# Nanobody changes against a bacterial plasmid stabilization system protein

An aspartate on a helix was the most distinctive residue of the site on this target, a bacterial plasmid stabilization system protein. In the starting design, a 118-residue nanobody (VHH), the CDR2 loop surrounded it with hydrogen bonds. All structures and binding effects described here came from computation rather than measurement.

Target sequence: MSSSKFEIKVDPKASRDIKKLQYANPTVTKRIVKLIDSLSFNPYSGKHLKGKKQGCYSLRSGDYRIIYEVHSPQKVVHIIRIGHRKDIYR

Starting nanobody: QVKLEESGGGLVQAGGSLRLSCAASGRTLLLFYMGWFRQTPGKERELVAAISYTGSSIHYADSVKGRFTISRDNAKSTVYLQMNSLKPEDTAVYYCAARLLGESDYYWGPGTQVTVSS

Backbone model:
């Protein structure tokens, strides 16, 4: 328990992403949820994405990616997309 | 879509302990943020404790910190609230609540009465 803990918020698109993944690949989903859960305490553990998106990061689990933003003043991690690396850049 | 059922409530003397359980059916708890809420007559439900999807993040109301422990066993589709050093002011109906990842609304159990006598 820590006062620096971040709240996890999930974009509607990411919610649909994870629901589809749960149906198609439950084992990968378990790994992904563990990574999402870990972001409460380690929000900057992902690779910082380059370009125009401020605070945007990517965590990887094999061929899968979690795309998220970190909103430091509000202590929020906003999960944007979850998916296979081949699909997530479409 | 998920159904919740609490158990373990009852009457206990001040200083005593109770362990509440919340059994889920319909689907696994992996994608659910889980919590315990309580309500006394004439007041709104208040959050008592919350636990994240795999249990890595836990929150307690200030009034119960150090006395209550929330835990989850996703394999058994069950969430627990261990309540120690109970006080009369802990008397309430306790509700198990589940919020699916990405949604804002909770699914609620029917509640279980906890009564702490002085």
């Amino acid at each position: 328990m820590s006062s620096s803990k971040f709240e996890i918020k999930v974009d509607p698109k990411a919610s649909r992403d994870i629901k589809k993944l749960q149906y198609a690949n439950p084992t990968v989903t378990k790994r992904i949820v563990k990574l999402i859960d870990s972001l409460s305490f380690n929000p900057y553990s992902g690779k910082h994405l380059k370009g125009k998106k401020q605070g945007c990061y990517s965590l990887r689990s094999g061929d899968y990616r979690i795309i998220y933003e970190v909103h430091s003043p509000q202590k929020v991690v906003h999960i944007i997309r979850i998916g296979h690396r081949k699909d997530i850049y479409r | 879509q998920v159904k919740l059922e609490e158990s373990g409530g009852g009457l206990v003397q001040a200083g005593g302990s109770l362990r509440l359980s919340c059994a889920a059916s319909g689907r696994t708890l992996l994608l659910f943020y889980m919590g315990w809420f309580r309500q006394t007559p004439g007041k709104e439900r208040e959050l008592v404790a919350a636990i994240s999807y795999t249990g890595s993040s836990i929150h307690y109301a200030d009034s119960v910190k150090g006395r209550f422990t929330i835990s989850r066993d996703n394999a058994k589709s069950t969430v627990y609230l261990q309540m120690n050093s109970l006080k009369p002011e802990d008397t309430a109906v306790y509700y198990c609540a589940a919020r699916l990842l990405g949604e804002s609304d909770y699914y609620w159990g029917p509640g279980t009465q906890v009564t702490v006598s002085s």

Numbering runs sequentially along each chain, with no antibody scheme. CDR2 met the aspartate, target Asp37, and extended to target Lys5 and Phe41. CDR1 lay against target Gln22, Lys30 and Val33, while CDR3 reached target Val10, Ser15 and Lys19. Each mutant was compared with its parent, the best design up to that point.

## Ser57Ala+Gly102Ser

The predicted affinity of Ser57Ala+Gly102Ser stayed about level with the parent's, and neither change was kept. In CDR2, Ser57 had hydrogen-bonded to target Lys5 and rested against Phe41, whereas alanine only grazed them. Ser102 in CDR3 made little contact, like the glycine before it.

The nanobody also shifted. Its Leu29 met target Lys30 and its Phe32 met target Ile8 and Val33, while contacts with target Gln22, Lys19 and Ser15 were lost. These gains and losses may have cancelled out.

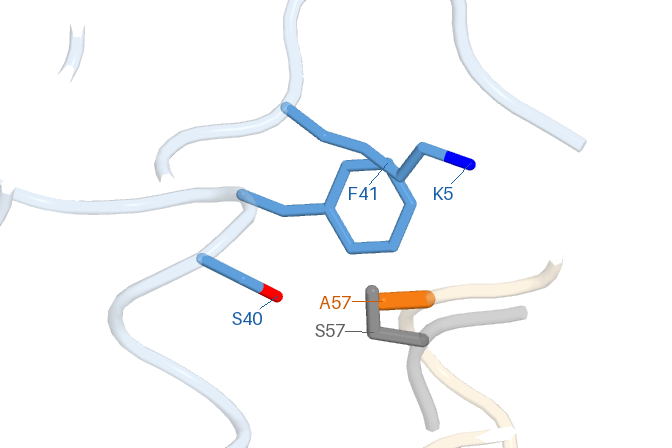
Ser57Ala near target Lys5, Ser40 and Phe41, with the old side chain in gray, the new one in orange and target residues in blue. Each close-up shows one of several predicted models, with close polar atoms joined by dashes; only those that persist from model to model count as bonds in the text.

## Ile58Arg

Ile58Arg was classed as roughly neutral for predicted affinity and was not kept. Ile58 in CDR2 had made a backbone hydrogen bond with target Lys5, which arginine only brushed. That bond appeared to be dispensable in this mutant.

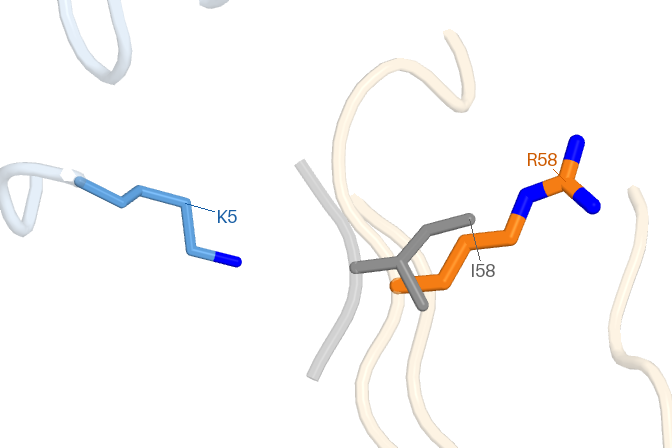
Ile58Arg beside target Lys5.

## Ile58Tyr

When Ile58Tyr was put into the binder, predicted affinity fell sharply. The parent had a backbone hydrogen bond to target Lys5 here, but the mutant could not be placed reliably on the target. Since the long, flexible arginine had been tolerated, the rigid ring may have been the difficulty.

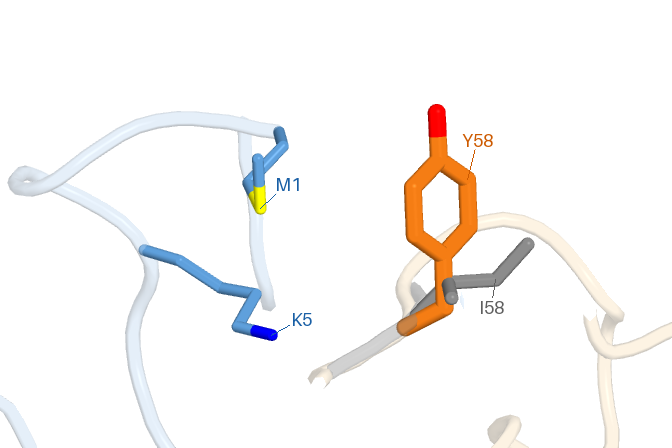
Ile58Tyr laid onto the parent's pose, with target Met1 and Lys5.

## Ser52Lys

Taken alone, Ser52Lys was predicted to bind far less tightly than the parent. Ser52 in CDR2 had hydrogen-bonded to target Asp37, and the mutant had no dependable binding arrangement. Although lysine complements an aspartate in charge, it was probably too long for a place where a small hydroxyl already reached.

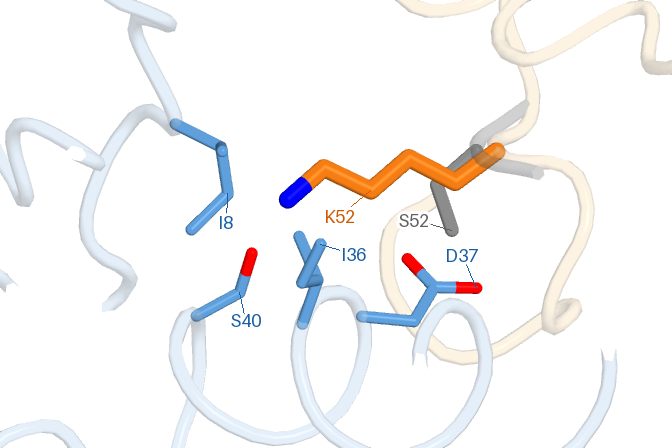
Ser52Lys overlaid on the parent's pose, among target Ile8, Ile36, Asp37 and Ser40.

## Ser56Lys

The computed affinity of Ser56Lys was much lower than the parent's. The change removed another CDR2 hydroxyl bonded to target Asp37, and the nanobody's position became uncertain. Here too, a long, positive side chain seemed a poor substitute for a short hydrogen-bond donor.

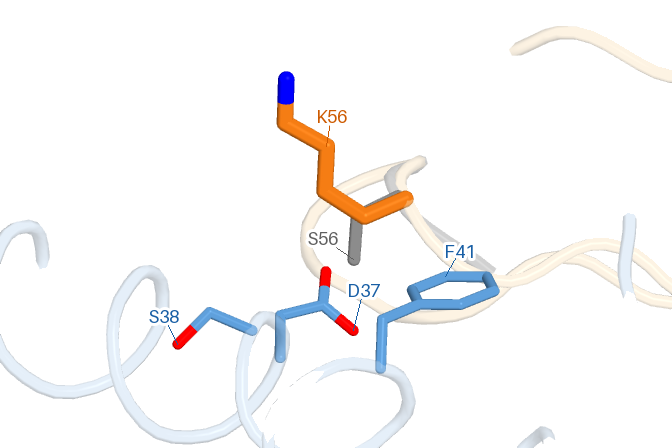
Ser56Lys laid onto the parent's pose, near target Asp37, Ser38 and Phe41.

## Gly102Leu

Modelling of Gly102Leu indicated impaired binding. Gly102 in CDR3 had lightly touched target Val10 and Ser15, and no reliable complex emerged with leucine. Serine had been tolerated here alongside Ser57Ala, so the loop may have had room only for a small residue. The starting design remained the parent.

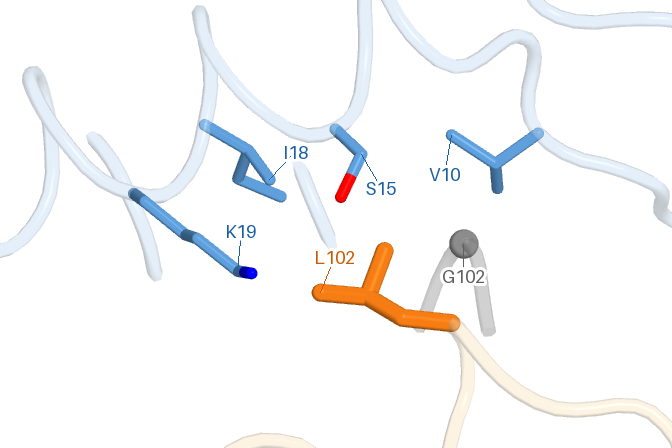
Gly102Leu with target Val10, Ser15, Ile18 and Lys19.

## Ser56Ile+Leu100Tyr

The predicted affinity of Ser56Ile+Leu100Tyr rose above the parent's, and this mutant became the new parent. Binder position 56 gave up its hydrogen bond to target Asp37, and the isoleucine settled against Asp37, Ser38 and Phe41. Binder Tyr53 also gained a backbone hydrogen bond to Asp37. In CDR3, Tyr100 lay against target Lys19, as leucine had.

Covering the Phe41 ring with a nonpolar side chain was a plausible source of the gain, but neither change was tested alone, so neither could be given the credit.

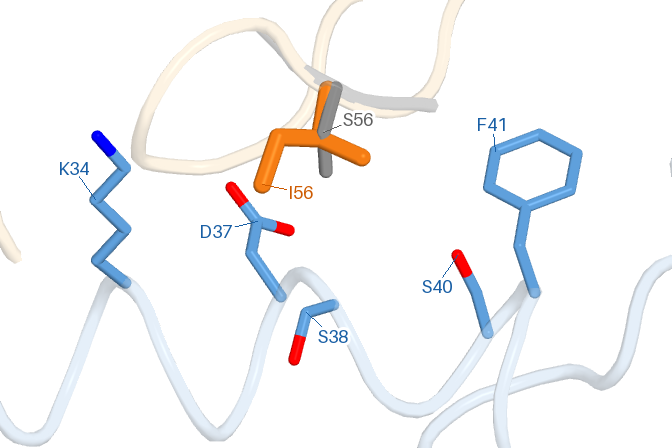
Ser56Ile with target Lys34, Asp37, Ser38, Ser40 and Phe41.

## Leu30Thr+Gly55Phe

Leu30Thr+Gly55Phe was predicted to be strongly affinity-reducing. In the parent, Leu30 of CDR1 covered target Thr29, Lys30 and Val33, and Gly55 of CDR2 skimmed Asp37. The mutant gave no trustworthy structure of the complex. Threonine may have supplied too little nonpolar surface, phenylalanine may have strained the CDR2 turn, or both.

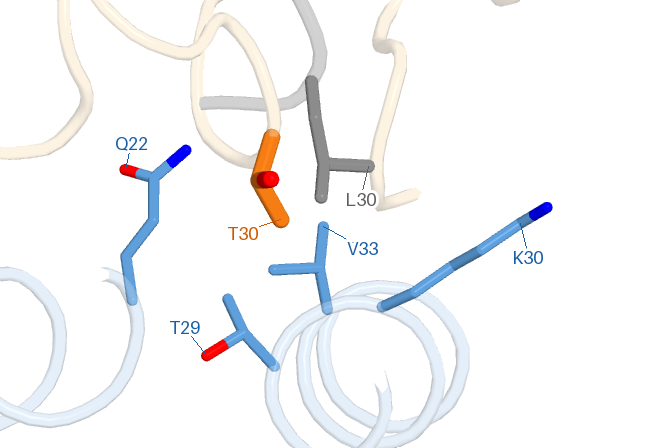
Leu30Thr superimposed on the parent's pose, with target Gln22, Thr29, Lys30 and Val33.

## Tyr53Asp

With Tyr53Asp in the binder, computed affinity dropped steeply. Tyr53 in CDR2 had pressed against target Val33 and Asp37 and made a backbone hydrogen bond with the latter. The mutant could not be positioned with confidence. Loss of the ring's packing was a likely cause, perhaps worsened by a negative charge next to Asp37.

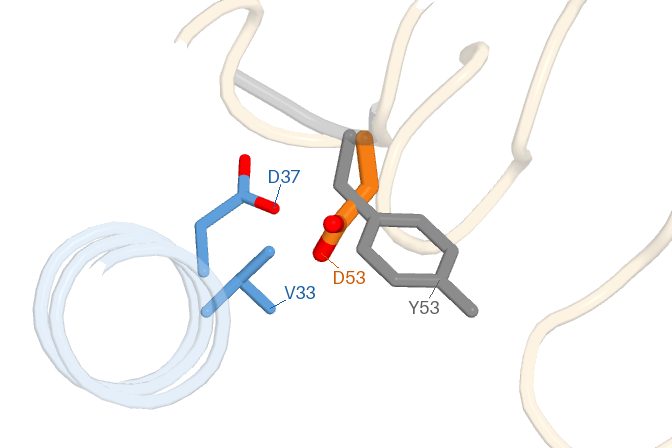
Tyr53Asp laid onto the parent's pose, beside target Val33 and Asp37.

## Tyr53Leu+Gly55Arg

Taken together, Tyr53Leu+Gly55Arg gave a mutant expected to bind less tightly than the parent. Leu53 preserved the packing against target Val33 and Asp37, along with the backbone hydrogen bond. Arg55 hardly touched Asp37, and binder Leu31 gained contact with target Ile18. These contacts did not explain the decline, which could have come from either change.

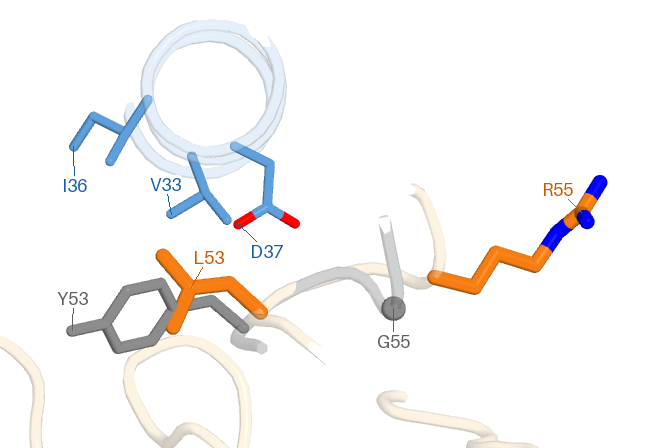
Tyr53Leu+Gly55Arg with target Val33, Ile36 and Asp37.

## Tyr53Gly

Compared with the parent, Tyr53Gly had a far lower predicted affinity. Glycine removed the side chain that had covered target Val33 and Asp37, leaving no well-defined binding mode. Because no charge was introduced, the result suggested that losing the side chain was damaging in itself, though a looser loop may have contributed.

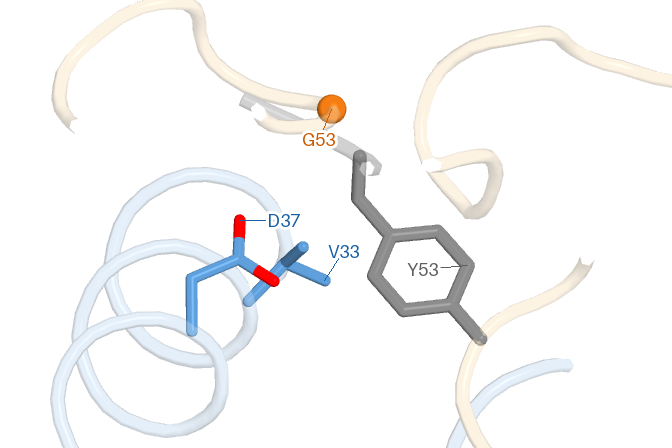
Tyr53Gly beside target Val33 and Asp37.

## Ser57Met

Modelling of Ser57Met pointed to severely impaired binding. Methionine lay against target Lys5, Ser40 and Phe41, but the serine's hydrogen bond to Lys5 was gone. Alanine had also lost that bond, with little net effect in Ser57Ala+Gly102Ser, so added bulk was probably part of the problem. Touching more of the target did not make a better design.

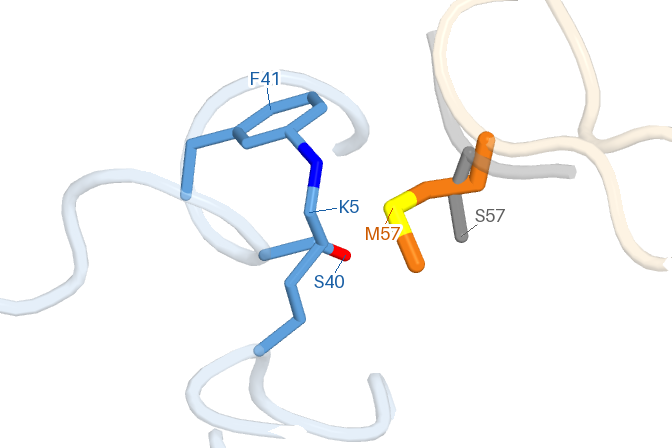
Ser57Met with target Lys5, Ser40 and Phe41.

## Tyr53Asn

The predicted affinity of Tyr53Asn sank far below the parent's. With a small, neutral amide replacing the ring that had rested on target Val33 and Asp37, no convincing complex was found. Of the replacements at binder position 53, only leucine had preserved the binding mode, which suggested a need for substantial nonpolar surface.

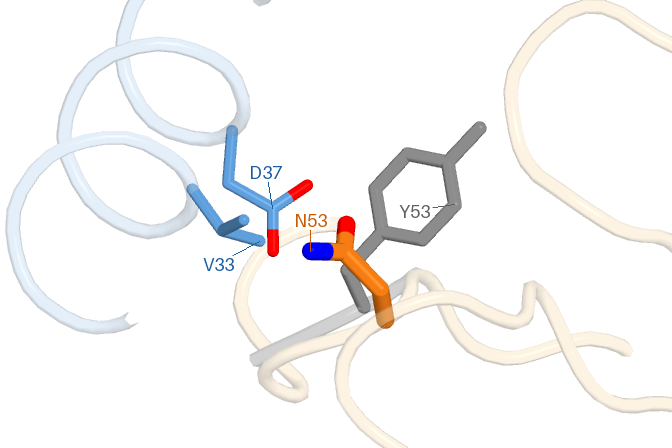
Tyr53Asn overlaid on the parent's pose, with target Val33 and Asp37.

## Ile56Leu

Ile56Leu was computed to be about affinity-neutral, so isoleucine stayed. Leucine still lay against target Asp37 and Ser38 but no longer against Phe41, and binder Tyr53 lost its backbone hydrogen bond to Asp37. Neither contact therefore seemed essential, a reason for caution in attributing the gain of Ser56Ile+Leu100Tyr to them.

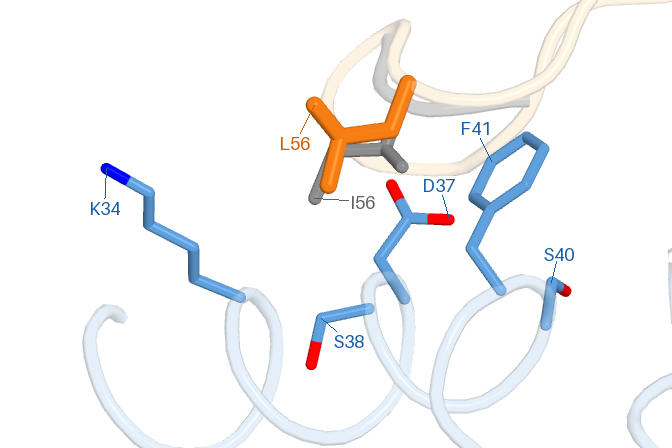
Ile56Leu among target Lys34, Asp37, Ser38, Ser40 and Phe41.

## Gly55Arg+Ile56Tyr

When Gly55Arg+Ile56Tyr was introduced, predicted affinity fell heavily. The parent's Gly55 had just reached target Asp37, and its Ile56 had fitted against Asp37, Ser38 and Phe41. The mutant's placement was unreliable. Adjacent large side chains may have crowded the turn, although their separate effects were unknown.

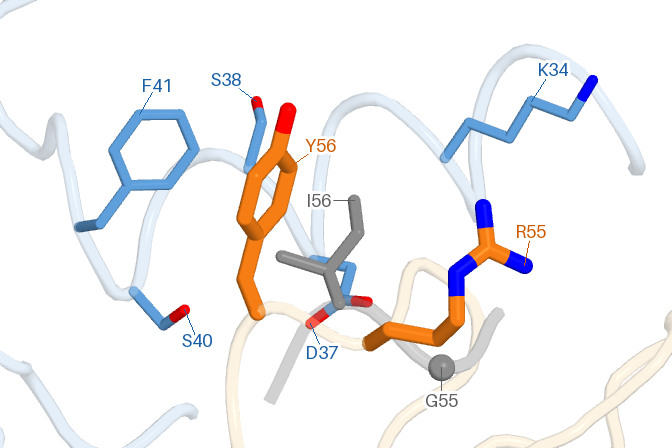
Gly55Arg+Ile56Tyr with target Lys34, Asp37, Ser38, Ser40 and Phe41.

## Leu30Tyr

On its own, Leu30Tyr was predicted to bind more tightly than the parent, and it was carried forward. Tyrosine maintained the packing of CDR1 against target Lys30 and Val33 and added a hydrogen bond to target Gln22. Its ring apparently did the leucine's job while its hydroxyl could reach a polar partner. This seemed to outweigh the loss of contact between binder Thr54 and target Val33.

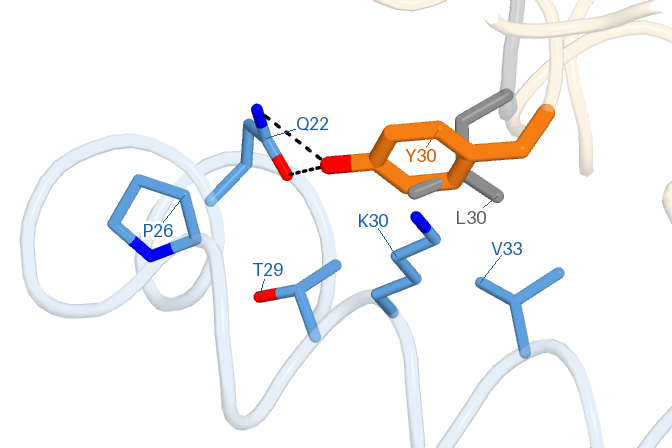
Leu30Tyr with target Gln22, Pro26, Thr29, Lys30 and Val33.

## Leu101Ile

The computed affinity of Leu101Ile was higher than the parent's, and the change was kept. Leu101 in CDR3 had contacted target Val10 and Val33 and made a backbone hydrogen bond with Ser15. Isoleucine retained all of these and also reached target Ile18. As the two side chains are the same size, the different branching probably fitted this hydrophobic patch better.

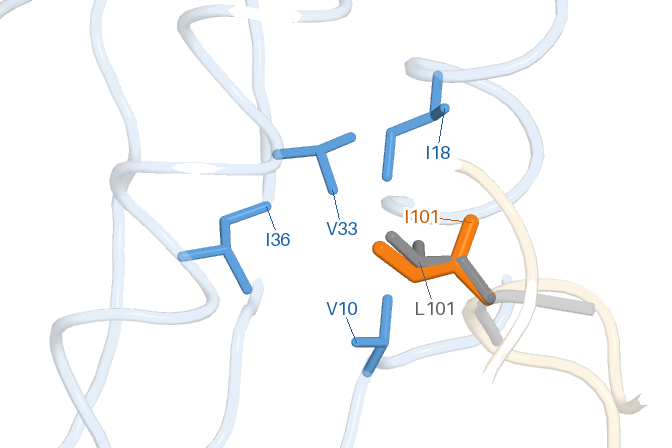
Leu101Ile among target Val10, Ile18, Val33 and Ile36.

## Tyr30Asp+Ile56Ser

For Tyr30Asp+Ile56Ser, modelling gave greatly impaired binding. Asp30 formed a salt bridge with target Lys30 but lost the tyrosine's hydrogen bond to Gln22 and its packing against Thr29 and Val33. Ser56 recovered the hydrogen bond to target Asp37 at the expense of the isoleucine's packing.

Both changes traded surface coverage for polar contacts, which must compete with water. That was probably a poor exchange overall, even though binder Leu31 picked up contact with target Thr29 and Val33.

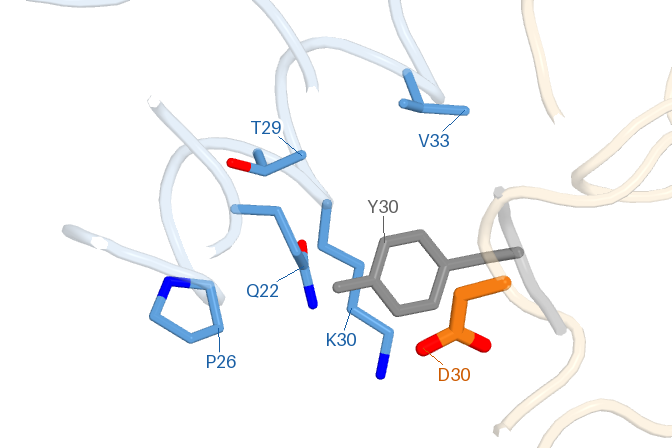
Tyr30Asp with target Gln22, Pro26, Thr29, Lys30 and Val33.

## Ser57Thr

The predicted affinity of Ser57Thr fell below the parent's, and serine was retained. Threonine leaned on target Lys5 without hydrogen-bonding to it, despite also having a hydroxyl. Its extra methyl group may have disturbed the fit, consistent with the larger penalty for methionine and the apparent tolerance of alanine.

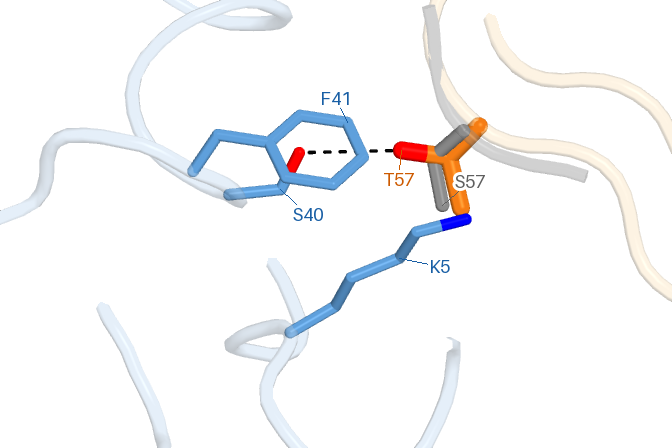
Ser57Thr near target Lys5, Ser40 and Phe41.

## Leu30Tyr+Ser56Ile+Leu100Tyr+Leu101Ile

The best design overall carried Leu30Tyr+Ser56Ile+Leu100Tyr+Leu101Ile. It was predicted to bind far better than the starting nanobody, and its interface was modelled with confidence.

Final nanobody: QVKLEESGGGLVQAGGSLRLSCAASGRTLYLFYMGWFRQTPGKERELVAAISYTGISIHYADSVKGRFTISRDNAKSTVYLQMNSLKPEDTAVYYCAARYIGESDYYWGPGTQVTVSS

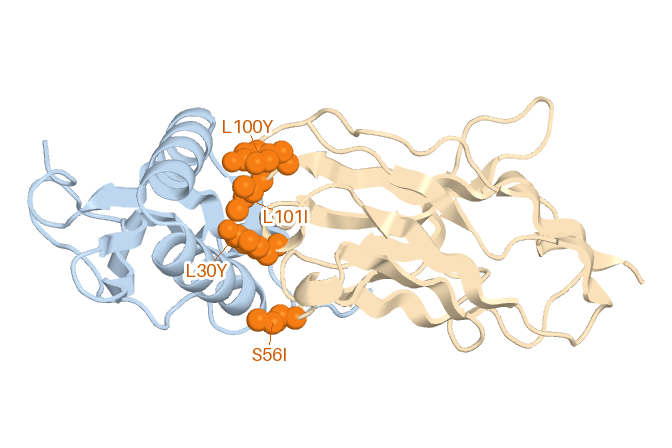
The whole final complex, with the target in pale blue, the binder in pale orange and the side chains that differ from the start as orange spheres.

## What the target wanted from a binder

The predictions favored a compact CDR2 around target Asp37, with small hydrogen-bonding residues at binder positions 52 and 54 and a large, mostly nonpolar side chain at 53, where tyrosine did best. Isoleucine or leucine suited position 56. Position 57, facing target Lys5, did best when no larger than serine.

In the other loops, they favored tyrosine at binder position 30, covering target Lys30 and Val33 while bonding to Gln22, and isoleucine at 101, against target Val10, Ile18 and Val33. Binder Tyr100 and Glu103 met target Lys19 through packing and a salt bridge respectively, though neither was tested separately.

The predictions argued against lysine at binder positions 52 and 56, despite the nearby aspartate, and against glycine or small polar residues at 53, tyrosine at 58 and leucine at 102. Mutants with a large residue at 55, tyrosine at 56 or a short polar residue at 30 also fared poorly, but those changes were only seen in pairs.